The chemical problem at this site was how to cover a helical surface where greasy leucine and isoleucine side chains lay among arginines and acidic residues. Burying hydrocarbon is generally favorable, but burying a charge without a partner is costly. The target was the metallothiol transferase FosB from Alkalicoccobacillus, and the binder was a 78-residue helical minibinder.

Target sequence: MIQGLGHITFSVTNMARSVRFYQAILGASPTVHGEKTAYFEVAGLWIALNLEDGIPRKDIYDSYTHVAFSVRSQDLTRLRLLLESIDADILPGRNRSVEGEGDSIYFRDPDGHLLEFHTGNITQRKEHYKKTNPSLLTNFND

Starting binder: DDEEEEELRIIRRAIKYAKRRGNPELARYFAYLALLMADDDEDAVVSYLDMIADKFPDASPFVDELRKAYFKRLRRRR

A model of the two together, with the target as the first chain:
């Protein structure tokens, strides 16, 4: 039986650059750090970086596949300042939700991996859909 | 409130200063300090302010401004 999310691995082309980036956005130093591997442990997450030199990155930049980190609403302005301080690639605000969906900041890591700071949760999202598009919800009798 | 807005204003200036000096580490420290100041842990904020002033003496004016603004907000919180 699946016990939970074990880890997420990001493929990186420059270990030192990516360690600096993830150390900044996670607020933690790596707990394992070598030439080709770095691990971060924060908020019950295991985030892994693997060095992969010379692979194409275009499909990463074109993909909506992403990881969302849960953050407090009161921290979003300060998290934007953090991303700006490290010259992160912050995406335009069209992905900001307003009512009932929480707020988001979308940005890319140095290798194009799409990341998100998100204040909403699945319970809040389902309550929102009850009001706006209930056909998306599944009902389980019994 | 006015005090939190003042803190963020000082932080923005401090980050701009760090970037103009070519010091991305200092910019990141001030950005993280802003997150820490939003928490209710005075000892952590004071320790981090002291660390910035020790590691980056040229940034001490910003540290002093932030310390004044932060403790003004804490006193008013009563």
């Amino acid at each position: 039986m699946i016990q939970g999310l074990g880890h997420i691995t990001f493929s990186v082309t420059n270990m030192a650059r990516s360690v600096r980036f993830y150390q900044a956005i996670l607020g933690a130093s790596p707990t394992v750090h070598g030439e080709k591997t770095a691990y971060f442990e924060v908020a019950g997450l295991w985030i892994a970086l693997n060095l992969e030199d010379g692979i194409p990155r275009k499909d990463i930049y074109d993909s909506y596949t992403h990881v969302a980190f849960s953050v407090r609403s009161q921290d979003l302005t300060r998290l934007r300042l953090l991303l700006e301080s490290i010259d992160a690639d912050i995406l335009p605000g069209r992905n900001r939700s307003v009512e009932g969906e929480g707020d988001s900041i979308y940005f890319r890591d140095p290798d194009g991996h799409l990341l998100e700071f998100h204040t909403g949760n699945i319970t809040q999202r389902k309550e929102h859909y009850k009001k706006t598009n209930p056909s998306l919800l599944t009902n389980f009798n019994d | 409130d006015d005090e939190e807005e003042e803190e963020l204003r000082i932080i923005r200036r401090a980050i701009k200063y760090a970037k103009r000096r070519g010091n991305p580490e200092l910019a990141r420290y001030f950005a993280y300090l802003a997150l820490l100041m939003a928490d209710d842990d005075e000892d952590a904020v004071v320790s981090y302010l002291d660390m910035i002033a020790d590691k980056f003496p040229d940034a001490s004016p910003f540290v002093d401004e932030l310390r004044k603004a932060y403790f003004k907000r804490l006193r008013r919180r009563r």

All structures and binding effects described here came from computation rather than measurement. Edits refer to the binder, and each mutant was compared with the current lead, initially the starting design.

Changing isoleucine 15 to valine, in helix 1, left predicted binding about the same. Both side chains packed against target Ser85, so that contact apparently did not need the extra carbon. Ile15 stayed.

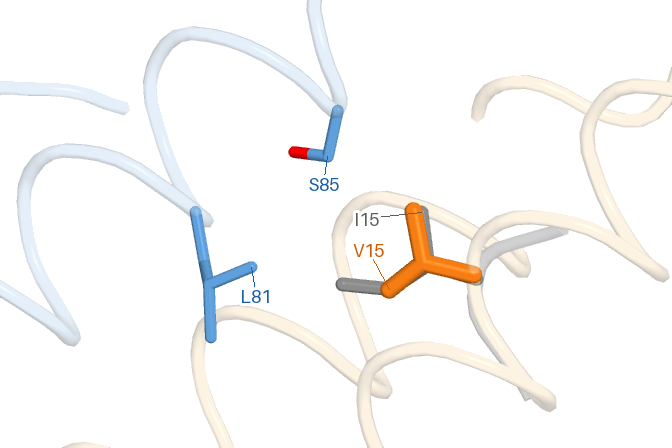
Isoleucine 15 to valine beside target Leu81 and Ser85, with the old side chain gray, the new one orange and target residues blue. These views use one predicted model apiece and draw its polar contacts as dashes; the text goes by what most predictions agree on, which may be fewer bonds.

Alanine 34 to tyrosine, in helix 2, was predicted to weaken binding greatly. The alanine had rested against target Arg78 and hydrogen-bonded to it through its own backbone. The mutant had no reliable docked structure, perhaps because so close an approach left no room for a ring.

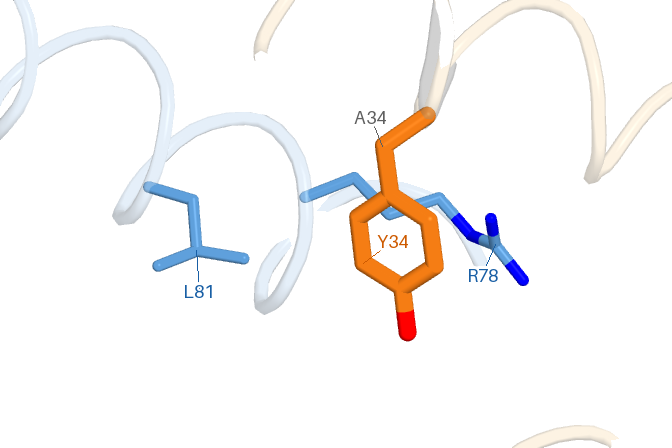
Alanine 34 to tyrosine, with target Arg78 and Leu81.

With arginine 12 to valine, in helix 1, the modelled interaction got much weaker. Arg12 had lain against target Leu81, and the mutant could not be placed with confidence. Arginine has a long hydrocarbon stem, whose reach valine probably could not match.

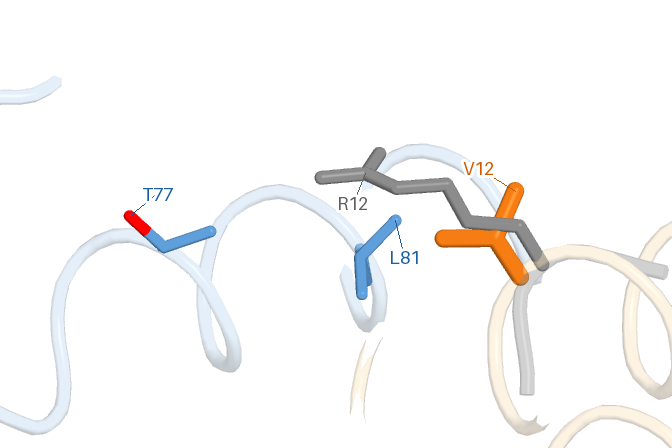
Arginine 12 to valine, with target Thr77 and Leu81.

Leucine 8 to threonine, also in helix 1, was computed to be highly unfavorable. The leucine had packed against target Arg78, whereas the mutant's placement was uncertain. A smaller side chain bearing a hydroxyl may have offered too little nonpolar surface.

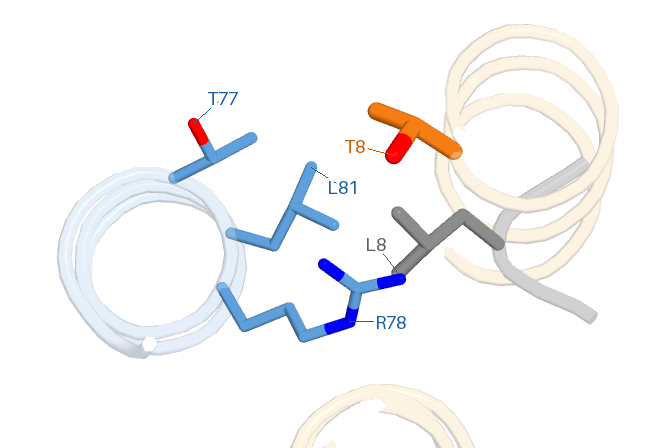
Leucine 8 to threonine, with target Thr77, Arg78 and Leu81.

The next mutant combined alanine 34 to aspartate with aspartate 39 to glutamate, and was predicted to weaken binding sharply. Ala34 had sat against target Arg78, while Asp39, in the loop after helix 2, had formed a salt bridge with target Arg72. No dependable complex emerged. Crowding at position 34 would fit the tyrosine result, but the longer acid at 39 might also have contributed.

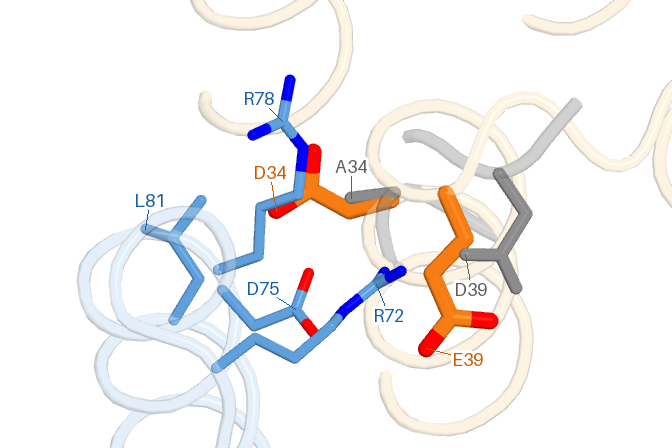
Alanine 34 to aspartate and aspartate 39 to glutamate, laid onto the earlier pose, with target Arg72, Asp75, Arg78 and Leu81.

Alanine 31 to methionine and leucine 35 to valine, both in helix 2, made the modelled interaction far weaker. Ala31 had touched target Leu82, and Leu35 had nestled among target Asp75, Arg78 and Leu79. The mutant lacked a credible binding position. Added bulk at 31, lost reach at 35, or both could have been responsible.

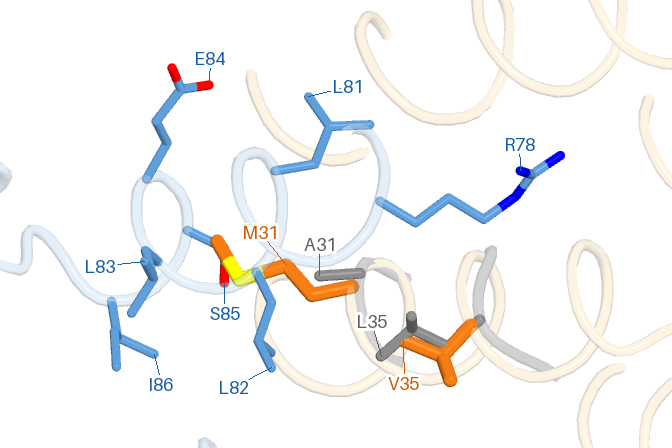
Alanine 31 to methionine and leucine 35 to valine, laid onto the earlier pose, with target Arg78 and Leu81 through Ile86.

Pairing lysine 19 to asparagine with leucine 35 to tyrosine was computed to be very unfavorable. From helix 1, Lys19 had hydrogen-bonded to the backbone of target Glu84, packed on Ser85 and formed a salt bridge with Asp87. Short, neutral asparagine could not supply that charge, but with Leu35 also replaced and no trustworthy docking, the edits' effects could not be separated.

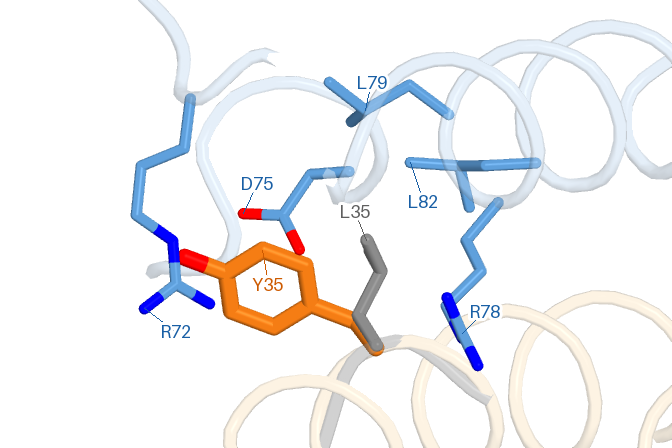
Leucine 35 to tyrosine, laid onto the earlier pose, with target Arg72, Asp75, Arg78, Leu79 and Leu82.

Tyrosine 32 to lysine, in helix 2, made little difference to predicted binding and was not kept. Either residue only grazed target Gly27, suggesting a peripheral position.

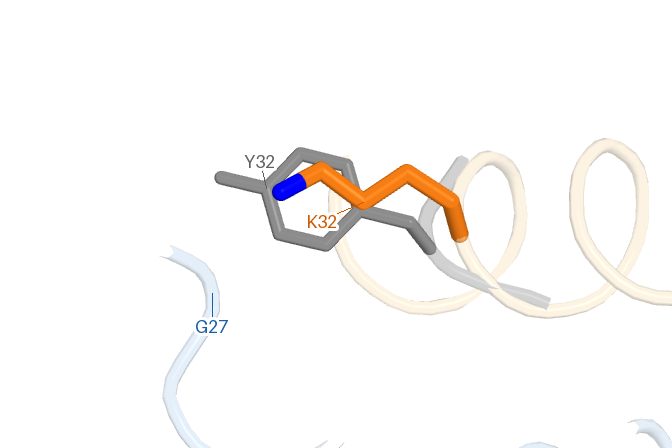
Tyrosine 32 to lysine, with target Gly27.

Arginine 28 to tyrosine, in helix 2, was predicted to strengthen binding greatly. Arg28 had packed on target Ala24 and Ile86. The tyrosine packed on Ala24 and Leu82 and hydrogen-bonded to the Ala24 backbone. An uncharged ring plausibly suited this nonpolar patch better than a cation did. This mutant became the current lead.

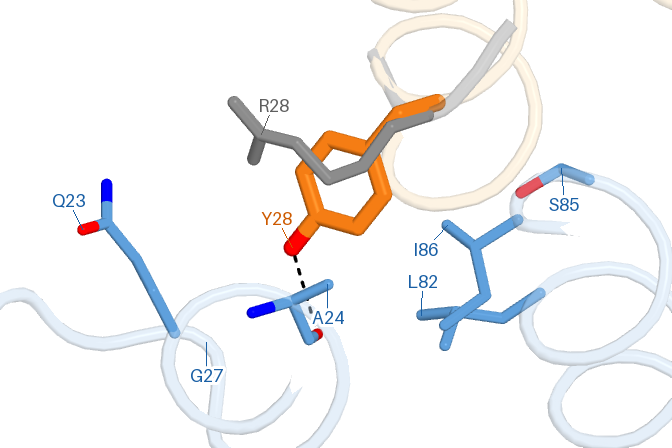
Arginine 28 to tyrosine, with target Gln23, Ala24, Gly27, Leu82, Ser85 and Ile86.

When glutamate 4 to leucine was combined with alanine 38 to isoleucine, the modelled interaction got much weaker. Glu4 in helix 1 had brushed target Arg78, and Ala38 in helix 2 had packed against it. The mutant found no convincing placement. Removing a nearby negative charge or crowding the arginine could each explain this.

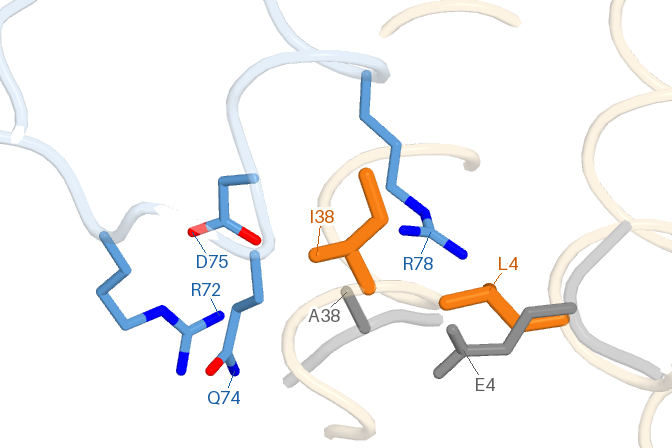
Glutamate 4 to leucine and alanine 38 to isoleucine, laid onto the earlier pose, with target Arg72, Gln74, Asp75 and Arg78.

Leucine 35 to tyrosine, this time alone, was computed to be strongly unfavorable. The ring kept contact with target Leu79 but lost Asp75 and Arg78, and binder Tyr28 lost its hydrogen bond to target Ala24. The larger side chain probably disturbed the seating of helix 2.

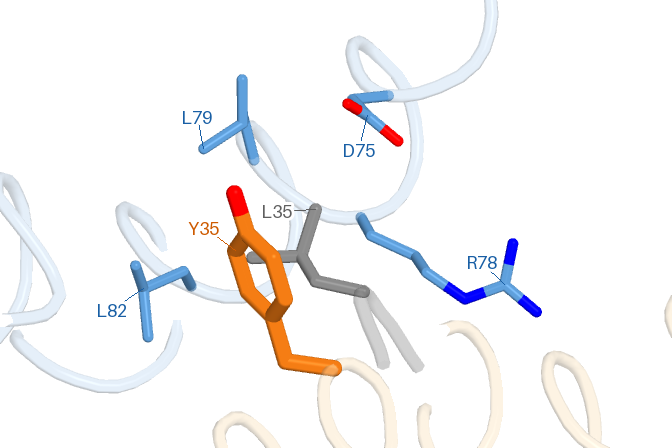
Leucine 35 to tyrosine, with target Asp75, Arg78, Leu79 and Leu82.

Leucine 8 to isoleucine together with alanine 31 to glycine was predicted to strengthen binding. Position 8 moved from target Arg78 to Thr77, while Gly31 only skimmed target Leu81, Leu82 and Ser85. Binder Glu7 gained a salt bridge with target Arg78, and binder Ile11 and Ile15 gained packing on target Leu81. The Tyr28 hydrogen bond and Leu35's contact with target Asp75 were lost. Helix 1 seemed to have settled more snugly, though neither edit could be credited alone. Both were carried into the current lead.

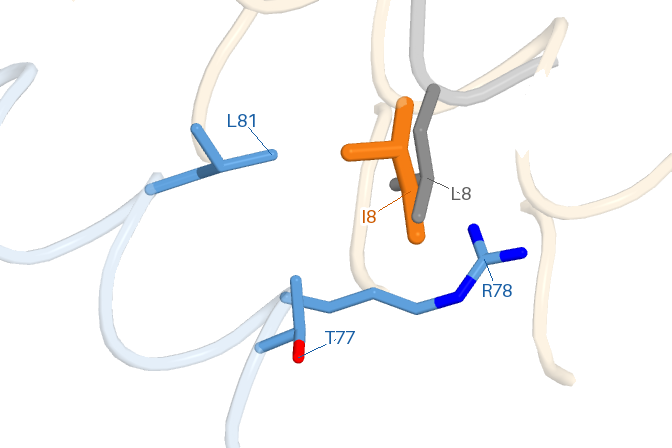
Leucine 8 to isoleucine, with target Thr77, Arg78 and Leu81.

Alanine 27 to valine with tyrosine 28 to histidine, in helix 2, made the modelled interaction far weaker. Ala27 had lightly touched target Ser85, and Tyr28 had covered target Ala24, Leu82 and Ile86. The mutant's docking was unreliable. The smaller, more polar histidine may have covered that patch poorly, or valine may have been too bulky.

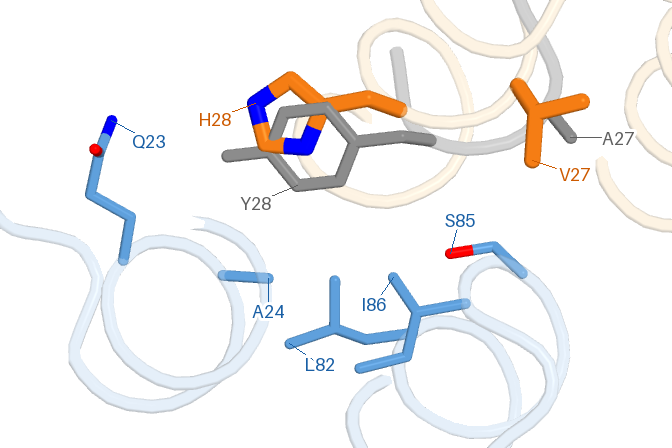
Alanine 27 to valine and tyrosine 28 to histidine, with target Gln23, Ala24, Leu82, Ser85 and Ile86.

Predicted binding was essentially unchanged by alanine 44 to lysine, in helix 3. Neither residue made lasting contact with the target, and the alanine remained.

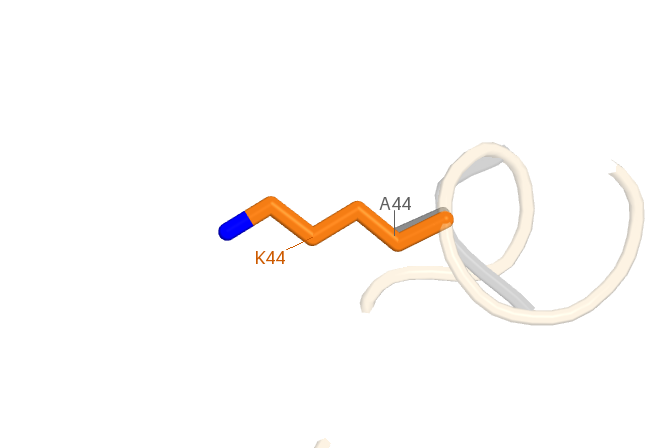
Alanine 44 to lysine, with no target residue close enough to draw.

Glutamate 7 to methionine, in helix 1, was predicted to weaken binding. The salt bridge to target Arg78 disappeared, and methionine found no stable contact in its place. The position's value therefore seemed to lie in its negative charge.

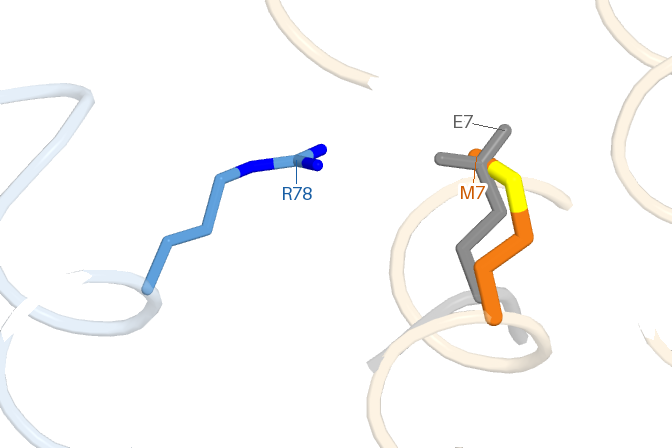
Glutamate 7 to methionine, with target Arg78.

Isoleucine 11 to leucine plus tyrosine 32 to leucine left the modelled interaction about as strong. Leu11, in helix 1, still packed on target Leu81, and Leu32 remained marginal, near target Leu82. Binder Ala34 gained contact with target Leu81 while binder Asp39 lost its salt bridge to target Arg72, possibly an even trade. The current lead stood.

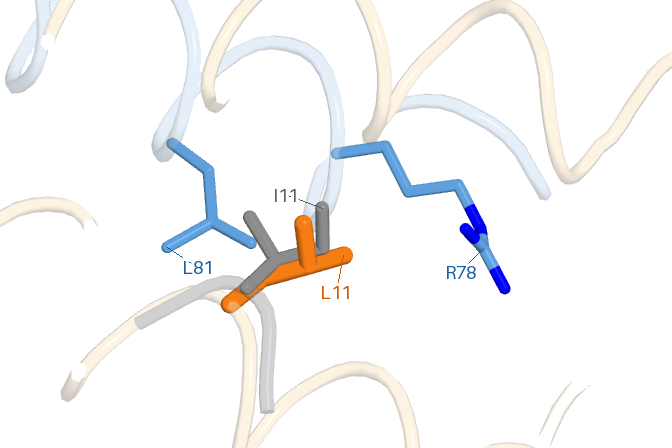
Isoleucine 11 to leucine, with target Arg78 and Leu81.

Arginine 73 to threonine, in helix 4, was computed to be roughly neutral and was not adopted. It removed a positive charge near target Arg78 and made no persistent contact. The contacts did not explain why relieving that apparent repulsion brought no gain.

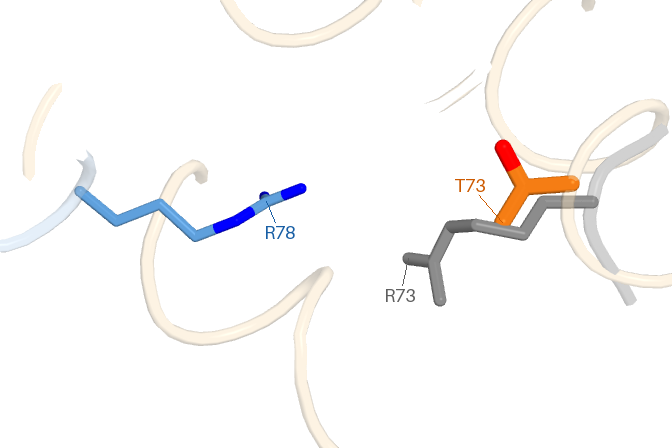
Arginine 73 to threonine, with target Arg78.

Alanine 27 to leucine and methionine 37 to glutamate, both in helix 2, were together predicted to weaken binding severely. The original residues had only grazed target Ser85 and Arg78, respectively, and the mutant could not be docked reliably. Such light contacts explained little, although both mutants that enlarged position 27 fared poorly, hinting at limited room.

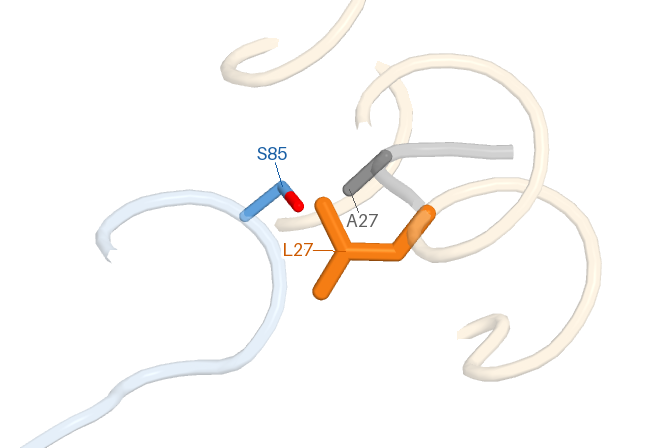
Alanine 27 to leucine, with target Ser85.

The best design carried leucine 8 to isoleucine, arginine 28 to tyrosine and alanine 31 to glycine. Its modelled interaction was far stronger than that of the start, with a confidently predicted interface.

Final binder: DDEEEEEIRIIRRAIKYAKRRGNPELAYYFGYLALLMADDDEDAVVSYLDMIADKFPDASPFVDELRKAYFKRLRRRR

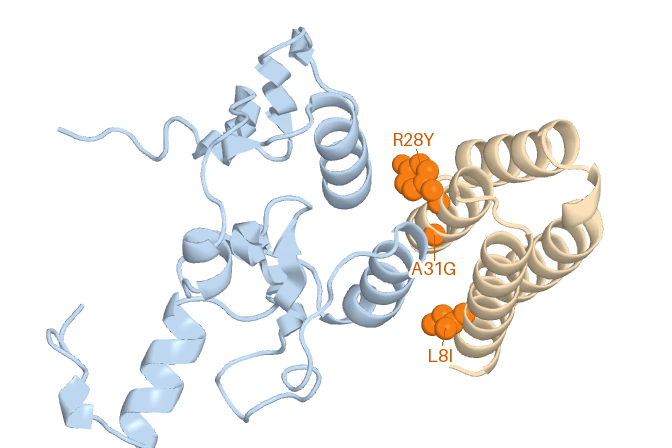
The whole final complex, with the target pale blue, the binder pale orange and side chains that differ from the start as orange spheres.

The predictions favored nonpolar packing along the target helix from Thr77 to Ile86, flanked by complementary charges. On the binder, that meant tyrosine at 28 over target Ala24, Leu82 and Ile86, and leucine at 35 against target Arg78, Leu79 and Leu82. In helix 1, Ile8 met target Thr77, while aliphatic residues at 11 and 15 and the long Arg12 covered target Leu81. Binder Glu4 and Glu7 paired with target Arg78, with direct support for the acid at 7. Binder Lys19 paired with target Asp87 and binder Asp39 with target Arg72, though neither was tested alone.

The predictions also favored small residues at binder positions 27, 31, 34 and 38, on evidence from paired edits except at 34. Changes to avoid were a bulky ring at 34 or 35, a short side chain at 12, a small polar one at 8, and loss of the charge at 7. Positions 32, 44 and 73 tolerated the edits tried, with no predicted gain.